User: The target is an immunity 53 family protein from Streptomyces.

Target sequence: MISNLKVLQQWYTAACDGDWEHSYGIRIETTDNPGWILSVDLARTTLCGRTCETEDQSADGSWISVKSDGIEFVAACDAGSLDRAIGCFNEFAASEPE

Starting nanobody sequence: QGQLVESGGGLVQPGGSLRLSCADAGDTSRTVFMAWYRQAPGKERELVARIMRRGSIYYADFVKGRFTISRDNAKSTLYLQMNSLKPEDTAMYYCARGSLSEDGRSLDMYWGQGTRVTVSA

Structure prediction before any mutation:
Amino acid sequence: MISNLKVLQQWYTAACDGDWEHSYGIRIETTDNPGWILSVDLARTTLCGRTCETEDQSADGSWISVKSDGIEFVAACDAGSLDRAIGCFNEFAASEPE
Amino acid sequence: QGQLVESGGGLVQPGGSLRLSCADAGDTSRTVFMAWYRQAPGKERELVARIMRRGSIYYADFVKGRFTISRDNAKSTLYLQMNSLKPEDTAMYYCARGSLSEDGRSLDMYWGQGTRVTVSA
Repeated sequence: MISNLKVLQQWYTAACDGDWEHSYGIRIETTDNPGWILSVDLARTTLCGRTCETEDQSADGSWISVKSDGIEFVAACDAGSLDRAIGCFNEFAASEPE
Repeated sequence: QGQLVESGGGLVQPGGSLRLSCADAGDTSRTVFMAWYRQAPGKERELVARIMRRGSIYYADFVKGRFTISRDNAKSTLYLQMNSLKPEDTAMYYCARGSLSEDGRSLDMYWGQGTRVTVSA
């Protein structure tokens, strides 16, 4: 089974066309809540225009909030959920458009 | 800019009830969650309950069904209904909102000044 990090790297590699990566990219940042924000630029990728909005909280208090406006994918989450946030992007990217 | 004002605290006997309110005059368009925290003297601030933007709710284990978080989006008000209060619930109770910054690169926490709850015979 391929790790979420490896799948994200594969997506990034496919998005790089010699031009996109000079203006766009992926960002992972810590928050002081504490937690993480994963951001992925969707402009000029095959995901441009694809939207989503989901959230979840687990019984142990972990949480994640995911939104795409079609131009940027953003996942915010608690400190223990970075891998899950990457998984959310990977699932979003693998979804078939209707 | 994000003024949260709590009210409804006070002195009650064990077994009593209080309803806390939190008026949020700030821009809530980027809200990820709202929450109640509490801090007893000499202790660290702890999460009581969190409600996510789309309505998912988490309660800390010590709540054990005694408290209910809710919100009224039309009035921009967060509530905490506290029933079956115990002396160990004595604390300052703070309302909080977690919002994404405009550039989406940080989660900014906005806090009220707190409302005191004292539970004693």

All structures and binding effects here are predictions, and none of these nanobodies has been made or assayed.

What does G104N in the binder's CDR3 do?

Reply: G104N is predicted to bind better. The glycine only grazes target I37 and S39, whereas asparagine hydrogen-bonds to target E72 and rests against V74. An amide that can donate a hydrogen bond to a carboxylate seems well suited to this spot. This design becomes the parent for further mutations.

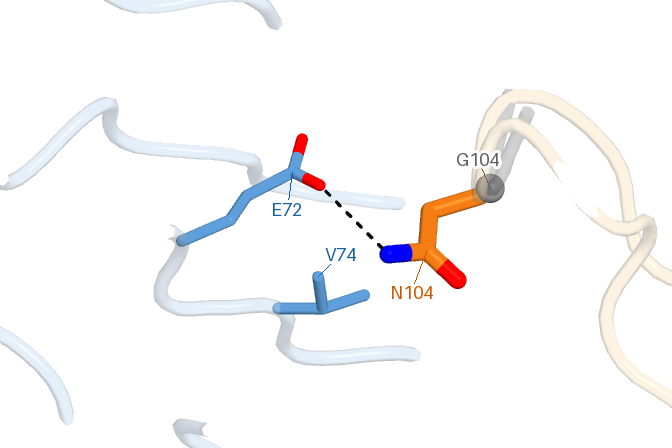
G104N, with the old residue in gray, the new side chain in orange, and target E72 and V74 in blue. Here and below, any dashes link polar atoms that lie close in one sampled model; the text goes by what most predictions agree on, which may be fewer bonds.

User: What about M52E, R54G and S56Y together in CDR2?

Reply: Predicted affinity falls sharply. In the parent, M52 lies against target E55, Q57 and W63, while binder R54 and S56 make backbone hydrogen bonds along the target's E55 strand. The variant has no reliable placement, so its contacts are unknown. A glutamate beside target E55 could be repelled, but the three effects cannot be separated.

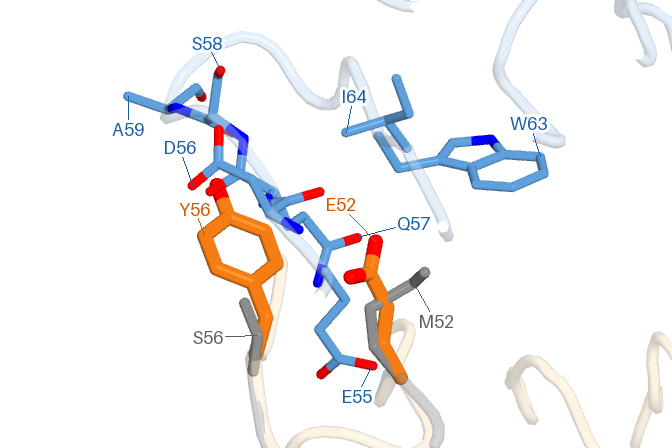
M52E and S56Y laid onto the parent's pose, near target E55, Q57 and W63.

User: How do R50L and Y58H fare?

Reply: This design is a much poorer predicted binder. In CDR2, R50 hydrogen-bonds to target Q57 and the G61 backbone and leans on W63. A leucine side chain cannot make those bonds, and it hardly reaches W63. Histidine at binder position 58 keeps target Q57 and G61 but loses A59 and D60. Either loss could matter.

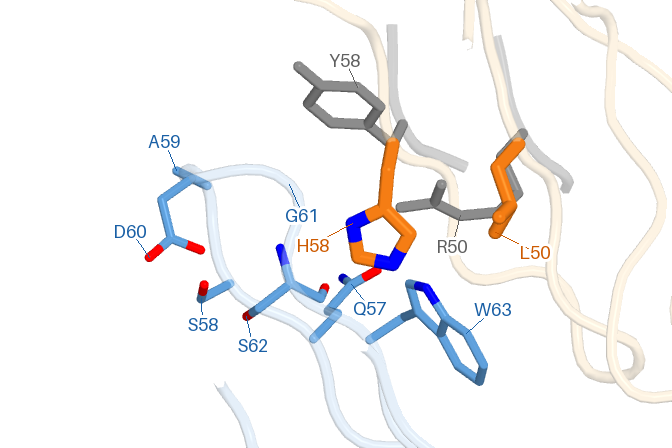
R50L and Y58H beside the target stretch from Q57 to W63.

User: And M52K, R53K and L100I?

Reply: They are predicted to bind far worse, with no dependable bound structure. The mutations alter the binder's methionine over target W63, its salt bridge to target E53 and its CDR3 contact with target V74. Putting a charge where methionine packs may be costly, though this design does not isolate that.

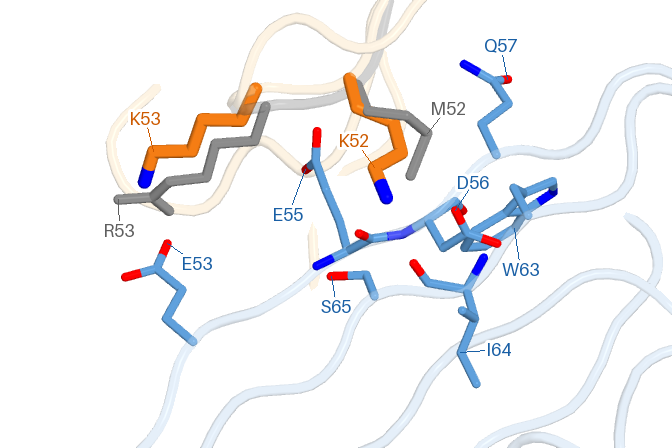
M52K and R53K superimposed on the parent's pose, with target E53, E55, Q57 and W63.

User: What happens with R53S, G98L and D108Y?

Reply: Predicted affinity rises, making this the new parent. In CDR3, G98 has no lasting target contact, but leucine there reaches target N33 and W63, plausibly adding nonpolar packing around the tryptophan. Binder S53 gives up the salt bridge to target E53 and keeps the backbone hydrogen bond to E55, while removing a positive charge near target K67. Neither residue at binder position 108 steadily touches the target. L98 is an appealing explanation, but the gain belongs to the three together.

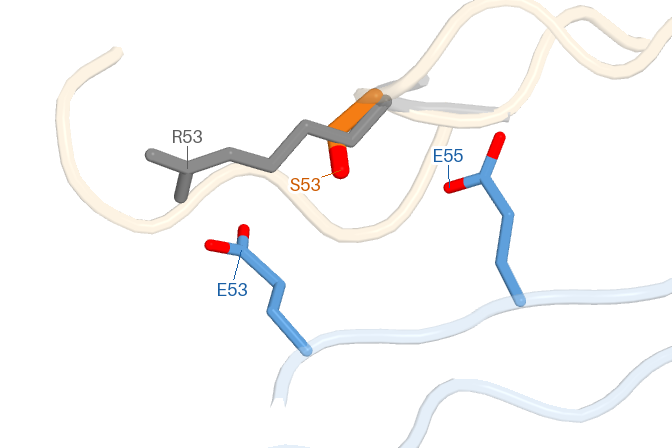
R53S next to target E53 and E55.

User: What do R50M, L100I and R105N do?

Reply: The result is a far poorer predicted binder, and its position on the target is uncertain. Methionine cannot reproduce the hydrogen bonds from binder R50 to target Q57 and G61, which is one likely cause. In the parent's CDR3, R105 lies against target R27 and L100 only brushes target I37 and V74; their share of the loss is unknown.

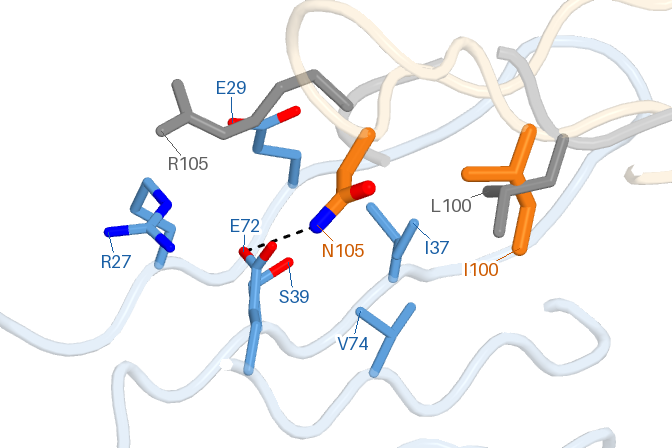
R105N and L100I, with target R27, E29, I37 and V74.

User: How about N104W alone?

Reply: N104W is predicted to bind worse. Tryptophan spreads across target K67, S68, D69, E72 and V74, but the asparagine's hydrogen bond to E72 disappears. Broader coverage of this largely polar patch apparently does not make up for it.

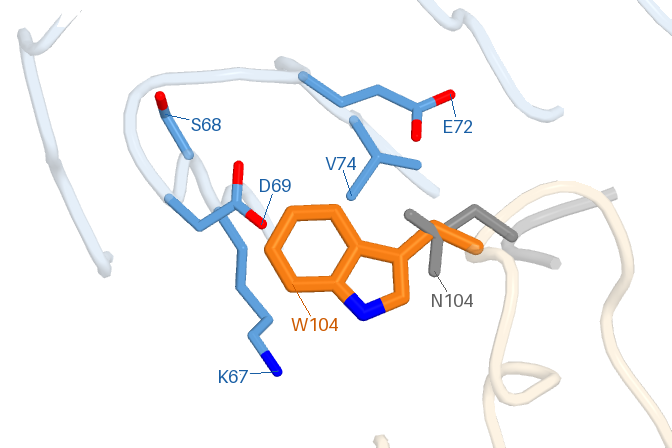
N104W with target K67, S68, D69, E72 and V74.

User: And N104V?

Reply: Predicted affinity falls steeply. Valine still touches target V74 but loses both the hydrogen bond and the packing with E72. This suggests that asparagine's value lies in its polar end.

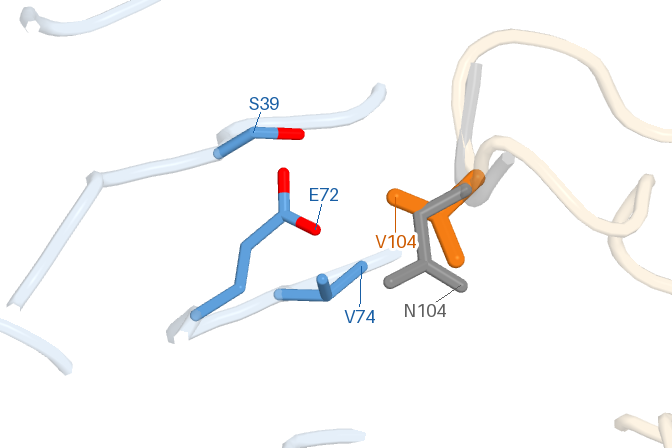
N104V near target S39, E72 and V74.

User: What comes of R50K, L100Y and L107G?

Reply: This design is predicted to bind much worse, and it docks differently. Binder L107 sits on target T31, I37 and A76 in the parent, and glycine leaves only glancing contacts. In the new pose, binder Y100 meets target T31 and I37, while K50 pairs with target D41, near the positive R27. Losing both the R50 hydrogen bonds and the leucine's packing may undo the original arrangement.

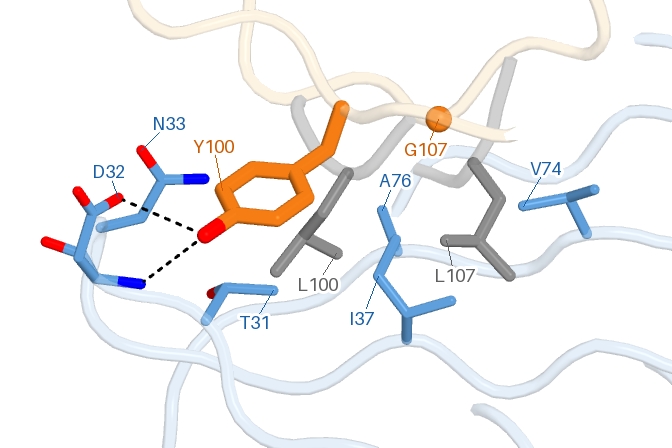
L107G and L100Y near target T31, I37, V74 and A76, with the parent laid onto the new pose.

User: What does N104I give?

Reply: It gives a much poorer predicted binder. Isoleucine touches target E72 and V74, as asparagine does, but its side chain cannot hydrogen-bond. Together with tryptophan and valine, it points to the bond with E72 as the feature that counts here.

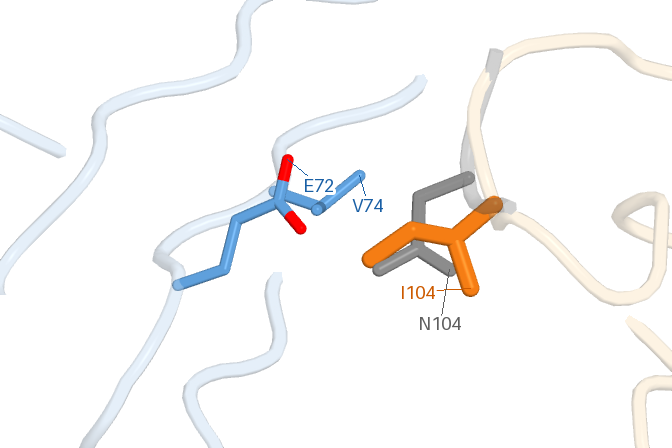
N104I alongside target E72 and V74.

User: How does M52K with G55Y compare?

Reply: Predicted affinity falls a long way. The nanobody changes pose, and position 52 trades target E55, Q57 and W63 for a hydrogen bond to S39 and a salt bridge to E72. Binder G55 has a backbone hydrogen bond to target E55, whereas the tyrosine finds no stable partner. The new bonds seemingly cannot replace CDR2's original grip.

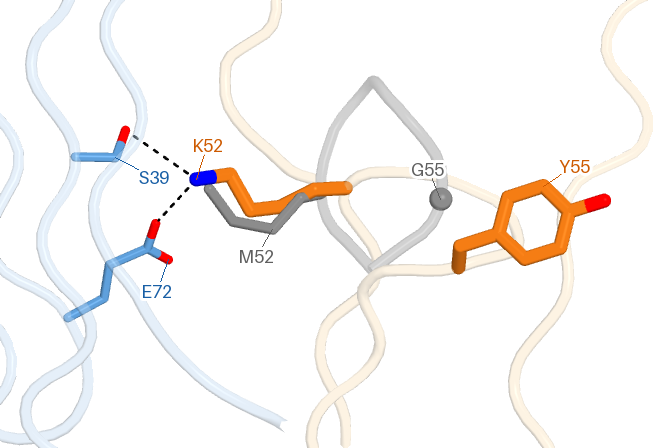
M52K and G55Y with target S39 and E72, the parent overlaid on the new pose.

User: And M52K with Y58T?

Reply: This pair is also predicted to bind far worse, in an altered orientation. Binder K52 pairs with target E72 but sits close to the like-charged R27. Binder Y58's contacts with target Q57, D60 and G61 give way to a threonine that just skims Y24. Every design containing M52K fares badly, which casts suspicion on it, although it never appears alone.

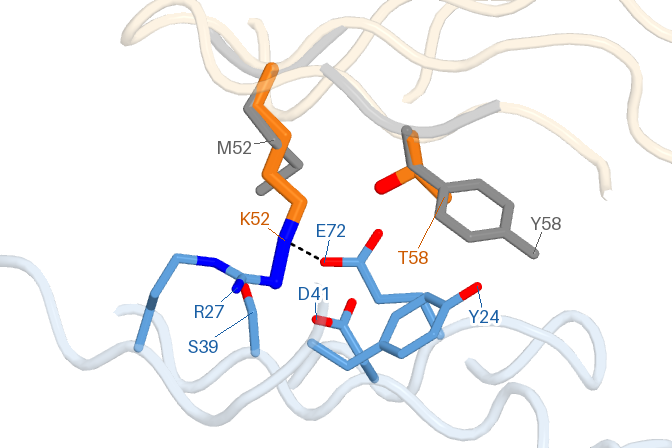
M52K and Y58T near target Y24, R27 and E72, with the parent superimposed on the new pose.

User: What about R54K in CDR2?

Reply: Predicted affinity is essentially unchanged, and the parent stays. Lysine keeps the packing against target E53 and E55 and the backbone hydrogen bond to E55. The salt bridge to target E53 is lost, so it appears to contribute little.

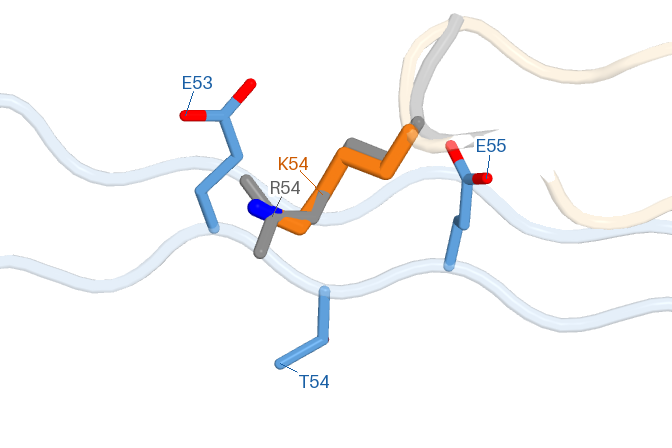
R54K beside target E53, T54 and E55.

User: What is the effect of R54L with L100M?

Reply: This is a better predicted binder, and it becomes the parent. Binder L54 drops the salt bridge but keeps the backbone hydrogen bond, and lies along target T54 as well as E53 and E55. In CDR3, M100 settles against target I37, which leucine only brushes. Closer packing at either site could explain the gain.

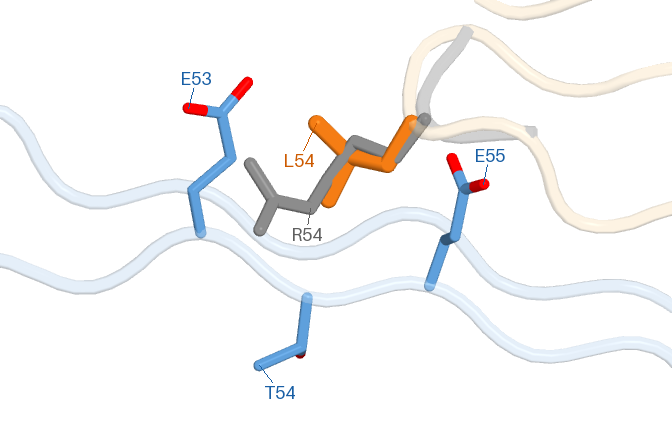
R54L with target E53, T54 and E55.

User: And L54Y?

Reply: L54Y is predicted to bind much worse. The nanobody adopts another pose, in which residue 54 leaves target E53, T54 and E55 to lie against R27 and hydrogen-bond to E72. Since arginine, lysine and leucine all fit the original site, the rigid aromatic ring may be the difficulty.

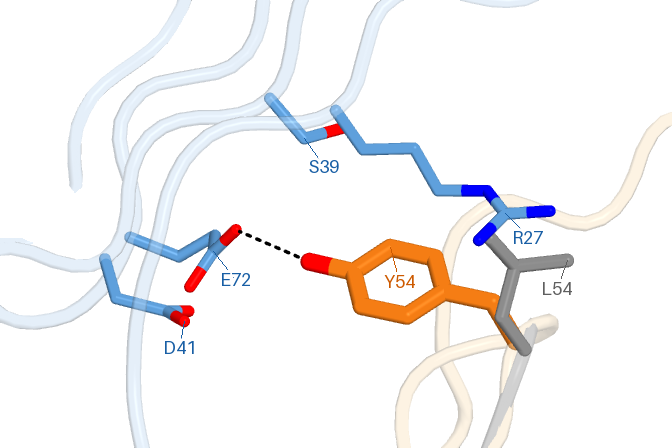
L54Y near target R27 and E72, with the parent placed onto the new pose.

User: How do R50K and N104G turn out?

Reply: Predicted affinity falls greatly. Binder K50 retains a hydrogen bond to target Q57 but loses G61 and W63, suggesting that charge alone cannot stand in for arginine's broad, flat tip. Binder G104 gives up target E72 and V74. Both mutations probably contribute.

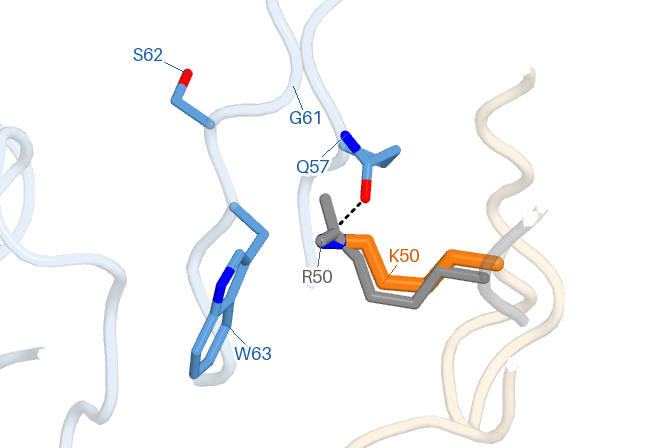
R50K with target Q57, G61, S62 and W63.

User: Which design is best overall?

Reply: The one carrying R53S, R54L, G98L, L100M, G104N and D108Y. It is predicted to bind far better than the starting nanobody, and its interface is modelled with confidence.

Its sequence: QGQLVESGGGLVQPGGSLRLSCADAGDTSRTVFMAWYRQAPGKERELVARIMSLGSIYYADFVKGRFTISRDNAKSTLYLQMNSLKPEDTAMYYCARLSMSEDNRSLYMYWGQGTRVTVSA

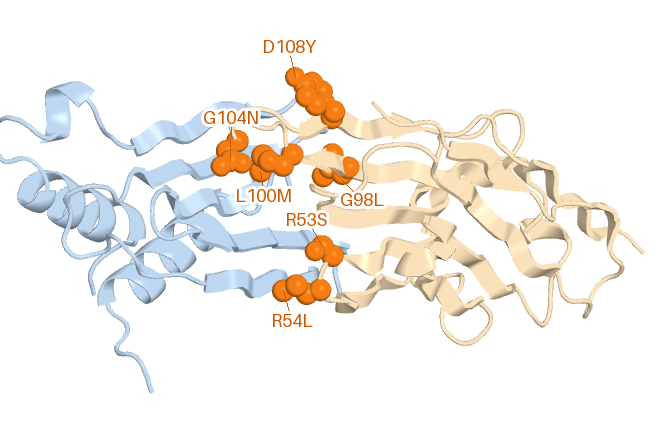
The whole final complex, with the target in pale blue, the binder in pale orange and side chains that differ from the start as orange spheres.

User: What does this target want from a binder?

Reply: The predictions favor a CDR2 whose residues 53 to 56 make backbone hydrogen bonds along the target strand holding E55 and Q57. They also favor arginine at binder position 50, bonding to target Q57 and G61, and tyrosine at 58 against target D60 and G61. Target W63 is surrounded by the binder's nonpolar V32, F33, M52 and L98. Salt bridges to target E53 appear dispensable, with serine at binder position 53 and leucine at 54 serving well.

In CDR3, the clearest preference is asparagine at 104, hydrogen-bonded to target E72. Nonpolar M100 and L107 cover the area around target I37.

Single mutations argue against glycine or hydrophobic residues at binder position 104 and tyrosine at 54. Replacing R50, putting a charge at 52 or removing the L107 side chain also looks unfavorable, though that evidence comes only from combined mutations.